# Designing a nanobody against a CENP-V/GFA domain

The target is a CENP-V/GFA domain-containing protein from Pseudomonadota.

Target sequence: MSDIYQGSCLCTAVRYELQTAPKAVSHCHCSQCRKGHGALFATYGSVPRGALRILEGADYLTEYPSSESVLRAFCARCGSSLFWSRSQGEFADWISVALATLDTPFTPQKHKHIHLDSAVHGYPHT

Starting nanobody: QVQLQESGGGLVQAGGSLRLSCAASGNTSNILNTGWYRQAPGKEREFVASIQRRGLANYADSVKGRFTISRDNAKNTVYLQMNSLKPEDTAVYYCAVRRLNTTRGYIVEQYWGQGTQVTVSS

A model of the two together, with the target as the first chain:
Amino acid sequence: MSDIYQGSCLCTAVRYELQTAPKAVSHCHCSQCRKGHGALFATYGSVPRGALRILEGADYLTEYPSSESVLRAFCARCGSSLFWSRSQGEFADWISVALATLDTPFTPQKHKHIHLDSAVHGYPHT
Amino acid sequence: QVQLQESGGGLVQAGGSLRLSCAASGNTSNILNTGWYRQAPGKEREFVASIQRRGLANYADSVKGRFTISRDNAKNTVYLQMNSLKPEDTAVYYCAVRRLNTTRGYIVEQYWGQGTQVTVSS
């Protein structure tokens, strides 16, 4: 019961729940994250796949294969980017959640910026 | 469980065309994408094309411009139109479905058809 976090896409057709706090929180400045979110960077936290529950709207979830093993899930109704995952390899049993789509307050104890060499110039990020 | 039945393979002359079909039955809820893969003798199975539930298609570089993937939702069937066929396209073609199973979390299951032989003679 403790450590339940709920989130949703913009149109609320997709609603999800994390049964543990997201871990390994990062702000990714790579070009795929910037283009995928239409933003200067994307903030993700990761949970085991078993801890991510789709409460409603699973039929609106669509995956885009942005590289051979990387899948980006989004709401097909409103376009909100929701999840990032690998189909195989070392981290395949984890899934990353776009933390901006959480509705439950969550403050990570630790977080970092990654791929800063691909960041858009001229914007502070501290 | 999802069952996949491929059809439409066969022997064709170089430069010719074939259309493959993949009919899905069983529990077809929450299919994320359907794809085609191929395996030539002595080679690894390789990606050919896929189509998302919303109709967006992706292609391997080796088939771009020659192959077109499409879907008929009313028939639960995905097609691969193969034009300008080359001997290098000779392989067993497999249909695959990725289905989201939400019962135990965010679990993606992959199902395969039995394969259909495509042979392109020069």
């Amino acid at each position: 019961m403790s450590d339940i976090y709920q989130g949703s896409c913009l149109c609320t057709a997709v609603r999800y729940e994390l049964q543990t706090a997201p871990k390994a929180v990062s702000h990714c400045h790579c070009s795929q994250c910037r283009k995928g979110h239409g933003a200067l960077f994307a903030t993700y936290g990761s949970v085991p796949r078993g801890a991510l529950r789709i409460l409603e709207g699973a039929d609106y979830l669509t995956e885009y294969p942005s590289s051979e093993s990387v899948l980006r899930a989004f709401c097909a109704r409103c376009g909100s980017s929701l999840f990032w995952s690998r189909s195989q390899g070392e981290f395949a049993d984890w899934i990353s959640v776009a933390l901006a789509t959480l509705d439950t307050p969550f403050t990570p104890q630790k977080h970092k910026h990654i791929h800063l060499d691909s960041a858009v110039h001229g914007y502070p990020h501290t | 469980q999802v069952q996949l039945q491929e059809s439409g393979g066969g022997l064709v002359q170089a430069g010719g065309s074939l259309r493959l079909s993949c009919a899905a039955s069983g529990n077809t809820s929450n299919i994320l994408n359907t794809g085609w893969y191929r395996q030539a003798p002595g080679k690894e199975r390789e990606f050919v094309a896929s189509i998302q539930r919303r109709g967006l298609a992706n292609y391997a570089d080796s088939v771009k411009g020659r192959f077109t993937i499409s879907r008929d939702n009313a028939k639960n069937t995905v097609y691969l139109q193969m034009n300008s066929l080359k001997p290098e396209d000779t392989a067993v073609y497999y249909c695959a479905v990725r289905r989201l199973n939400t019962t135990r979390g965010y679990i993606v299951e992959q199902y395969w058809g039995q394969g259909t032989q495509v042979t392109v003679s020069s």

The site spans helical and strand segments from target R49 to P65, plus nearby residues including F83 and I95. Numbering is sequential along each chain, with no antibody scheme. All structures and outcomes here are computed predictions, and no binding was measured.

Initially, the nanobody's CDR3 rests Y106 against target L52, I54, F83 and I95, while its R98 pairs with target E63. In CDR2, Q52 and R53 hydrogen-bond to the target's backbone. Each candidate mutates the nanobody and is compared with the baseline, the best design so far.

## Candidate 1: G105Q and Y106V

With G105Q and Y106V in CDR3, predicted binding is much weaker, and no reliable pose emerges. Besides filling a hydrophobic patch, nanobody Y106 hydrogen-bonds to target E63 and, through its backbone, to R49 and L52. Valine lacks both the reach and the hydroxyl, though glutamine at 105 may share the blame.

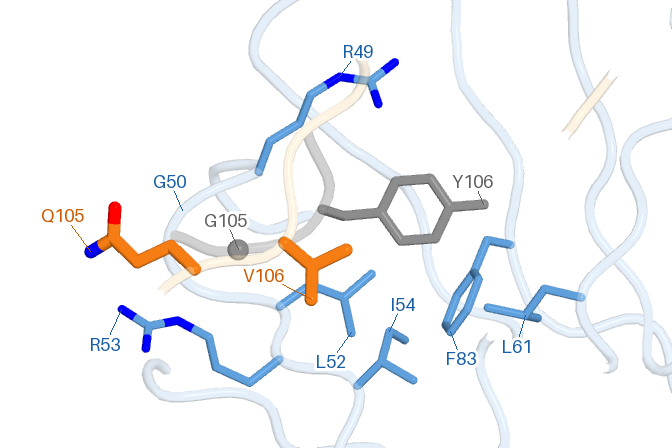
G105Q and Y106V overlaid on the baseline pose near target R49, L52, I54 and F83, with old side chains gray, new ones orange and target residues blue. Dashes in these pictures mark polar contacts in a single prediction; the text goes by what most predictions agree on, which may be fewer bonds.

## Candidate 2: R104L and G105D

R104L and G105D make the modelled interface deteriorate sharply, leaving the pose uncertain. Both original CDR3 residues only graze the target around G50 and R53. Glycine may matter because it leaves room and allows a backbone shape that positions nanobody Y106.

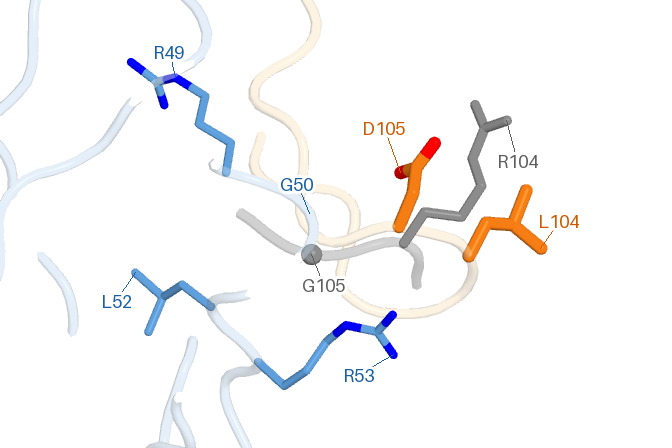
R104L and G105D overlaid on the baseline pose beside target R49, G50, L52 and R53.

## Candidate 3: R54N and L100I

Combining R54N in CDR2 with L100I in CDR3 is far inferior by the score. Nanobody R54 lies against target A76, and L100 brushes target A58 and L61. Shorter asparagine may lose the first contact, but without a dependable pose the cause stays open.

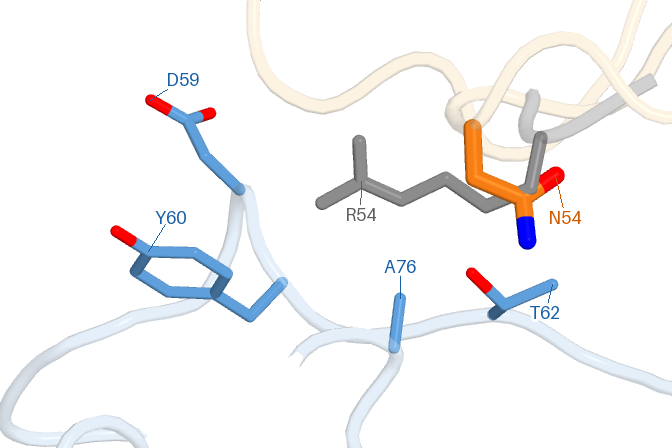
R54N with target D59, Y60, T62 and A76.

## Candidate 4: Q52V and L100W

After Q52V and L100W, predicted binding is far weaker, with no convincing placement. Nanobody Q52 sits against target T62 and hydrogen-bonds to the E63 backbone. Valine's side chain cannot make such a bond, and tryptophan may be too bulky beside target A58 and L61.

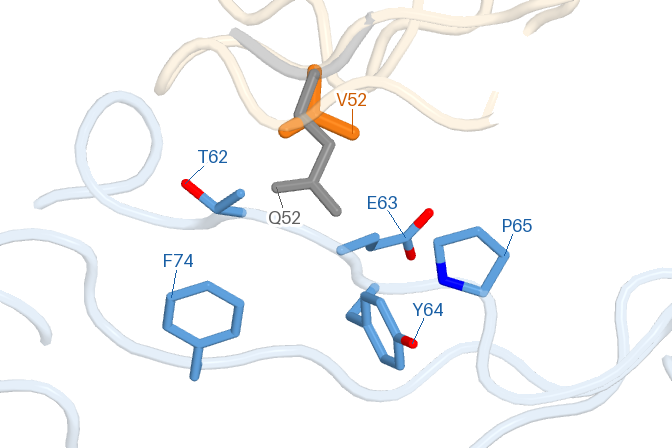
Q52V overlaid on the baseline pose near target T62, E63, Y64 and P65.

## Candidate 5: R98I and Y106M

R98I with Y106M is greatly inferior by the score and yields no trustworthy pose. The pair removes two links to target E63, the arginine's salt bridge and the tyrosine's hydrogen bond. Both replacements are hydrophobic, making them poor partners for a carboxylate.

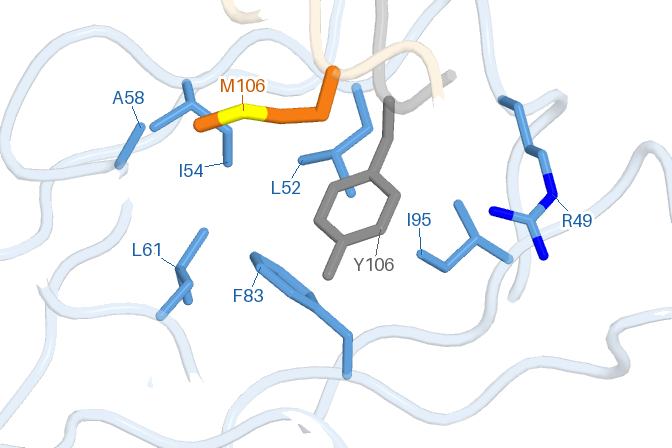
Y106M overlaid on the baseline pose among target L52, I54, F83 and I95.

## Candidate 6: R54G and Y106K

Under R54G and Y106K, the modelled interface deteriorates severely and the pose is unresolved. Glycine has no side chain to offer target A76. Lysine could in principle pair with target E63, but it probably substitutes poorly for a ring among L52, I54, F83 and I95.

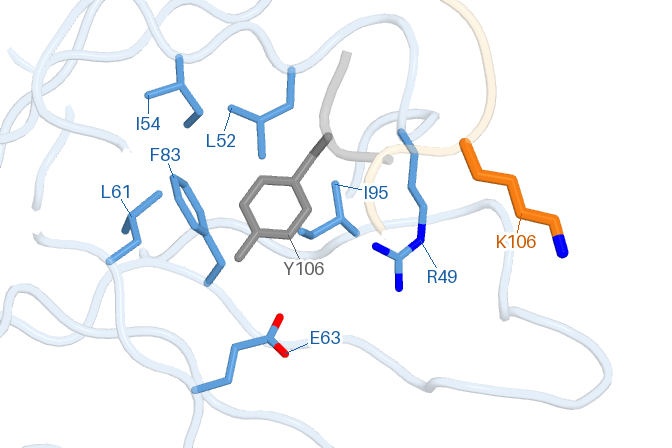
Y106K overlaid on the baseline pose near target L52, I54, E63, F83 and I95.

## Candidate 7: L100I and T103Y

L100I and T103Y, both in CDR3, give weaker predicted binding. Nanobody I100 and CDR1's L32 gain packing on target L61. However, Y103 finds no lasting partner where threonine skimmed target R53, and nanobody T102 leaves target I54. That loss may outweigh the gains.

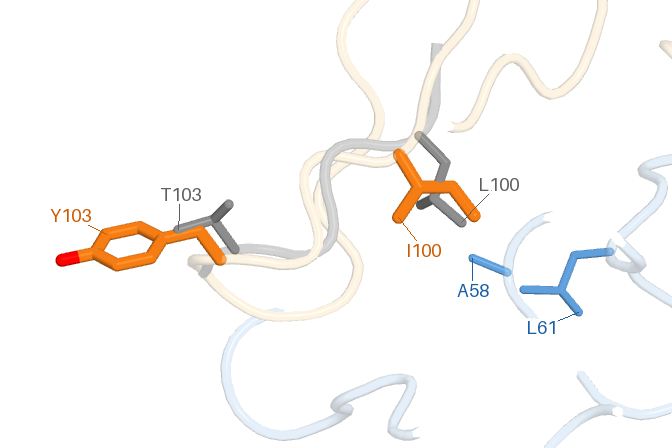
L100I and T103Y with target A58 and L61.

## Candidate 8: R54K and G105R

With R54K and G105R, the design is far inferior by the score and has no credible pose. Lysine keeps the positive charge of the residue that touched target A76. Arginine at 105 brings bulk and like charge toward target R49 and R53, which seems the likelier problem.

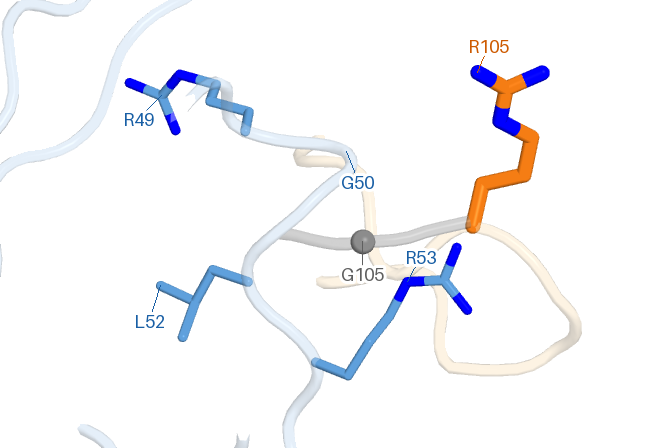
G105R overlaid on the baseline pose beside target R49, G50, L52 and R53.

## Candidate 9: R98T and R104G

R98T plus R104G makes the modelled interface deteriorate. Short, neutral threonine gives up the salt bridge to target E63, and nanobody Q52 stops packing on target T62. Glycine at 104 still grazes target G50 and R53, so the missing charge pair is a plausible cause.

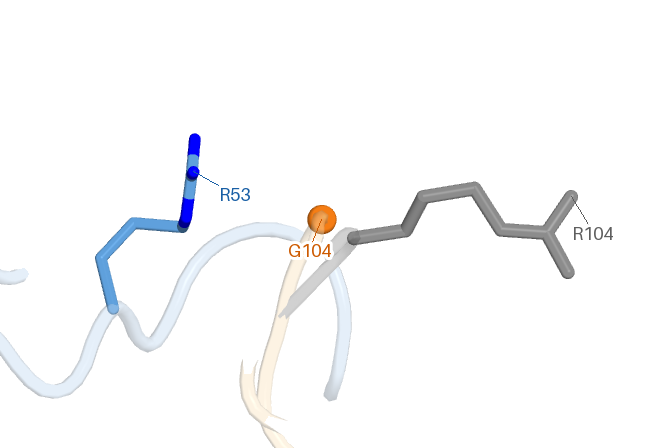
R104G beside target R53.

## Candidate 10: L56F and N58I

For L56F and N58I in CDR2, predicted binding is stronger. Neither position had a consistent contact before. Now F56 meets target Y64 and I58 meets target P65, although nanobody Q52 loses its packing on target T62. Both target rings suit nonpolar partners, which likely explains the gain. This pair enters the baseline.

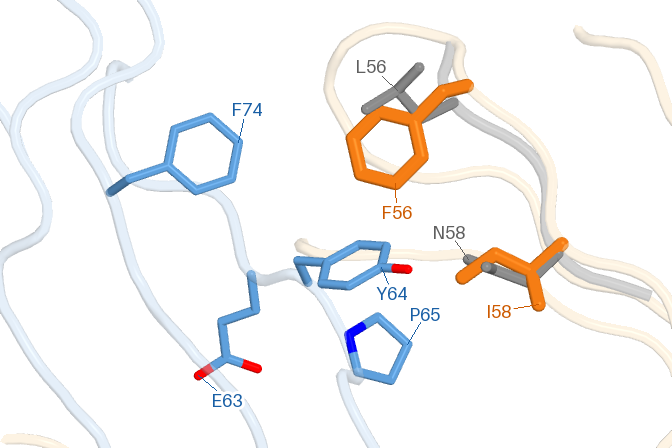
L56F and N58I with target E63, Y64, P65 and F74.

## Candidate 11: Q52Y and G105D

Q52Y and G105D leave predicted binding much weaker, without a well-defined pose. In this baseline, nanobody Q52 only lightly touches target E63 and P65, yet tyrosine might crowd them. G105D also appeared in candidate 2 and could account for the setback itself.

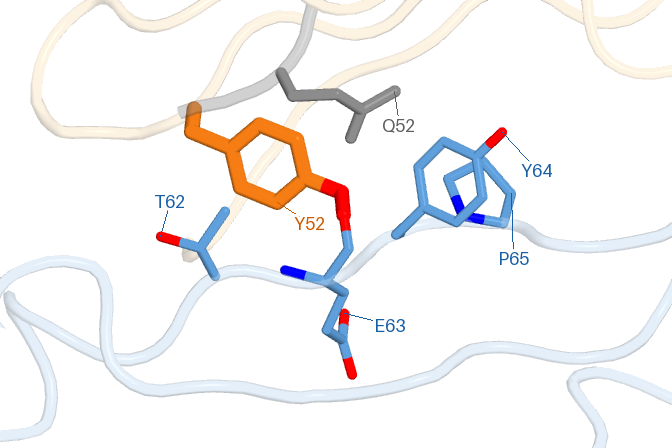
Q52Y with target T62, E63, Y64 and P65.

## Candidate 12: L32I and R104W

When L32I joins R104W, the modelled interface deteriorates drastically and placement becomes unreliable. Nanobody L32 packs against target E63, and isoleucine's different branching may disturb that fit. Tryptophan adds a large ring system near target G50 and R53. Either could be responsible.

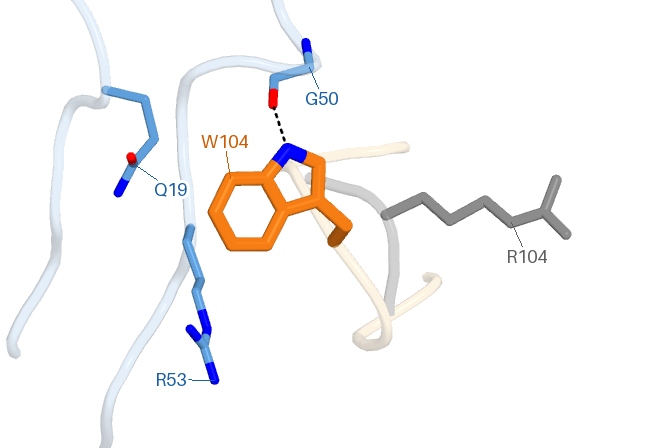
R104W with target Q19, G50 and R53.

## Candidate 13: N33S and R54H

The design carrying N33S and R54H is superior by the score. CDR1 position 33 makes no stable target contact before or after. Histidine gives up the hydrogen bond that arginine makes here to target D59's backbone, but keeps A76 and adds packing on Y60. Its compact ring may fit better, though serine could help indirectly. Both mutations carry forward.

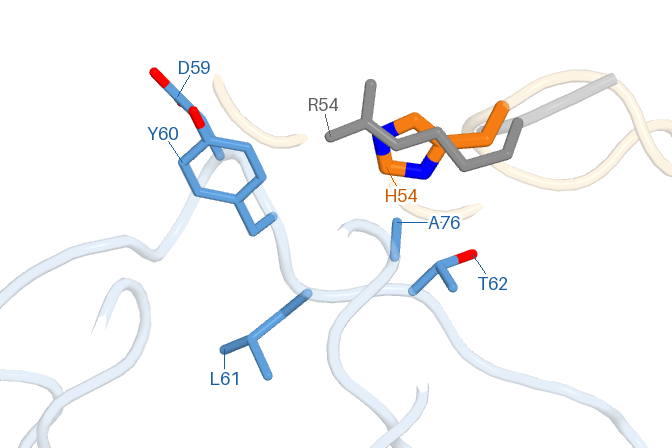
R54H with target D59, Y60, L61, T62 and A76.

## Candidate 14: F56Y and L100M

F56Y and L100M result in weaker predicted binding. Nanobody Y56 still meets target Y64, while M100 packs on target A58 and L61, which is more contact than leucine made. Nanobody R53 gains packing on target T62, and H54 trades target A76 for packing and a hydrogen bond there too. These contacts do not explain the decline.

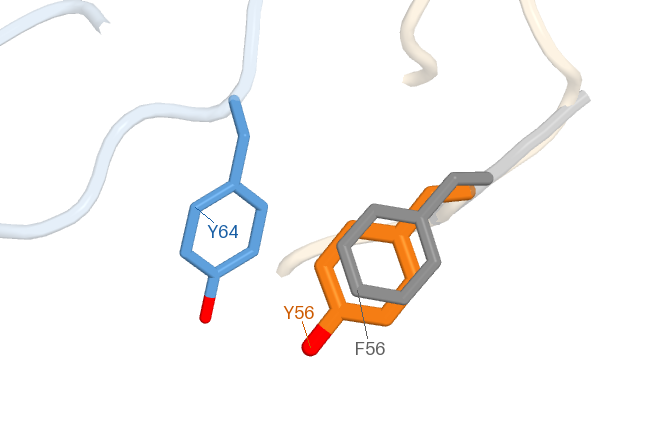
F56Y beside target Y64.

## Candidate 15: F56L and R104S

With F56L and R104S, the modelled interface improves. The restored leucine now packs on target Y64, so an aromatic ring appears unnecessary. Serine lightly touches target G50 and R53, and removing arginine may ease repulsion from target R49 and R53.

Nanobody R53 gains a hydrogen bond to target D59's backbone, and H54 moves from target A76 to T62. That move also occurred in candidate 14, so it does not guarantee a gain. This becomes the baseline.

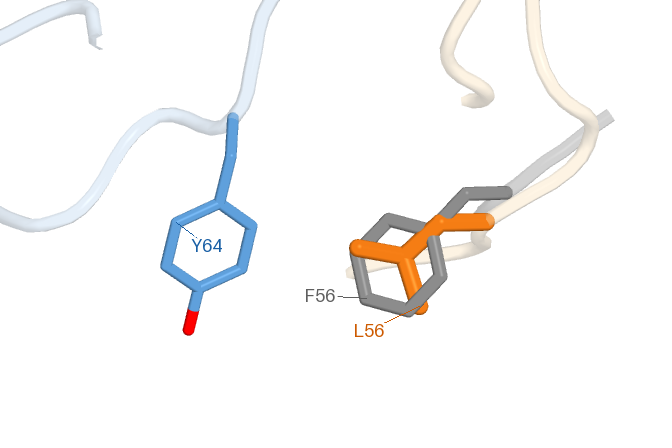
F56L beside target Y64.

## Candidate 16: L100N and G105A

L100N with G105A is far inferior by the score, and the pose shifts. Asparagine brushes target A58 where leucine brushed L61. Nanobody A105 now presses on target R53 and Y106 gains target L61, but Q52 loses target P65 and H54 loses target T62. Even a methyl group at 105 may displace the binder, though L100N could contribute.

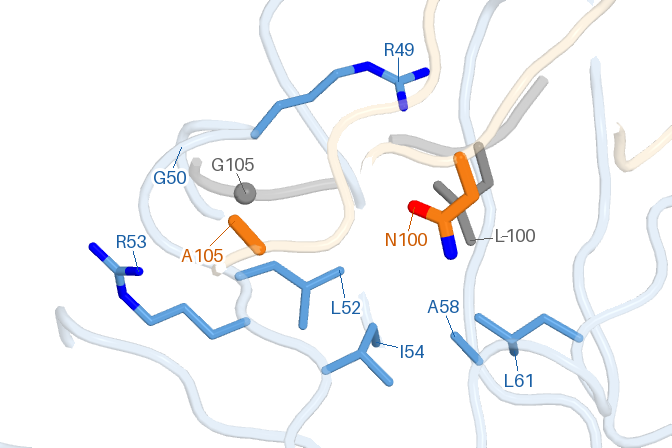
L100N and G105A with target R49, L52, R53, A58 and L61.

## The resulting design

Candidate 15 is the best overall, carrying N33S, R54H, N58I and R104S. Its predicted binding is much stronger than the starting design's, and its interface is modelled with confidence.

Final nanobody: QVQLQESGGGLVQAGGSLRLSCAASGNTSNILSTGWYRQAPGKEREFVASIQRHGLAIYADSVKGRFTISRDNAKNTVYLQMNSLKPEDTAVYYCAVRRLNTTSGYIVEQYWGQGTQVTVSS

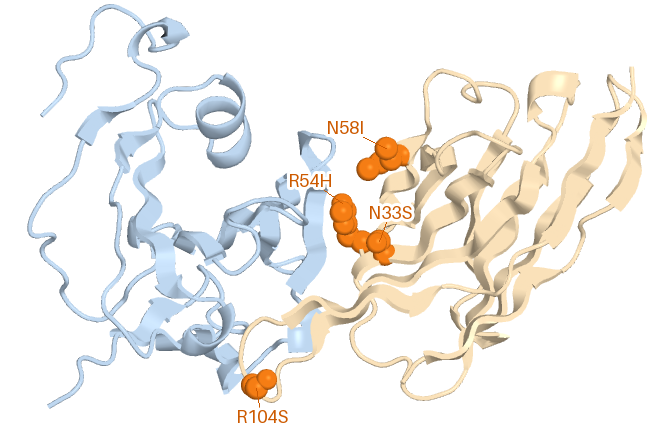
The final complex, with the target pale blue, the nanobody pale orange and side chains that differ from the start as orange spheres.

## What this target wants

Mutations always came in pairs, so individual preferences are inferences. In CDR3, the predictions favor tyrosine at 106 to cover the target's hydrophobic patch and bond to E63, with glycine just before it. Arginine at 98 supplies target E63's charge partner, and T102 rests on target I54. Small, polar serine suits 104. In CDR1, leucine at 32 also packs on target E63.

In CDR2, the predictions favor hydrogen bonding from Q52 and R53 to the target's backbone, and from H54 to target T62. Beside these, nonpolar L56 and I58 cover target Y64 and P65.

The predictions argue against any side chain at nanobody position 105, against losing the ring at 106 or the charge at 98, and against large hydrophobic residues at 104. No candidate replacing nanobody Q52 or L100 comes out ahead, even when the replacement at 100 adds contact.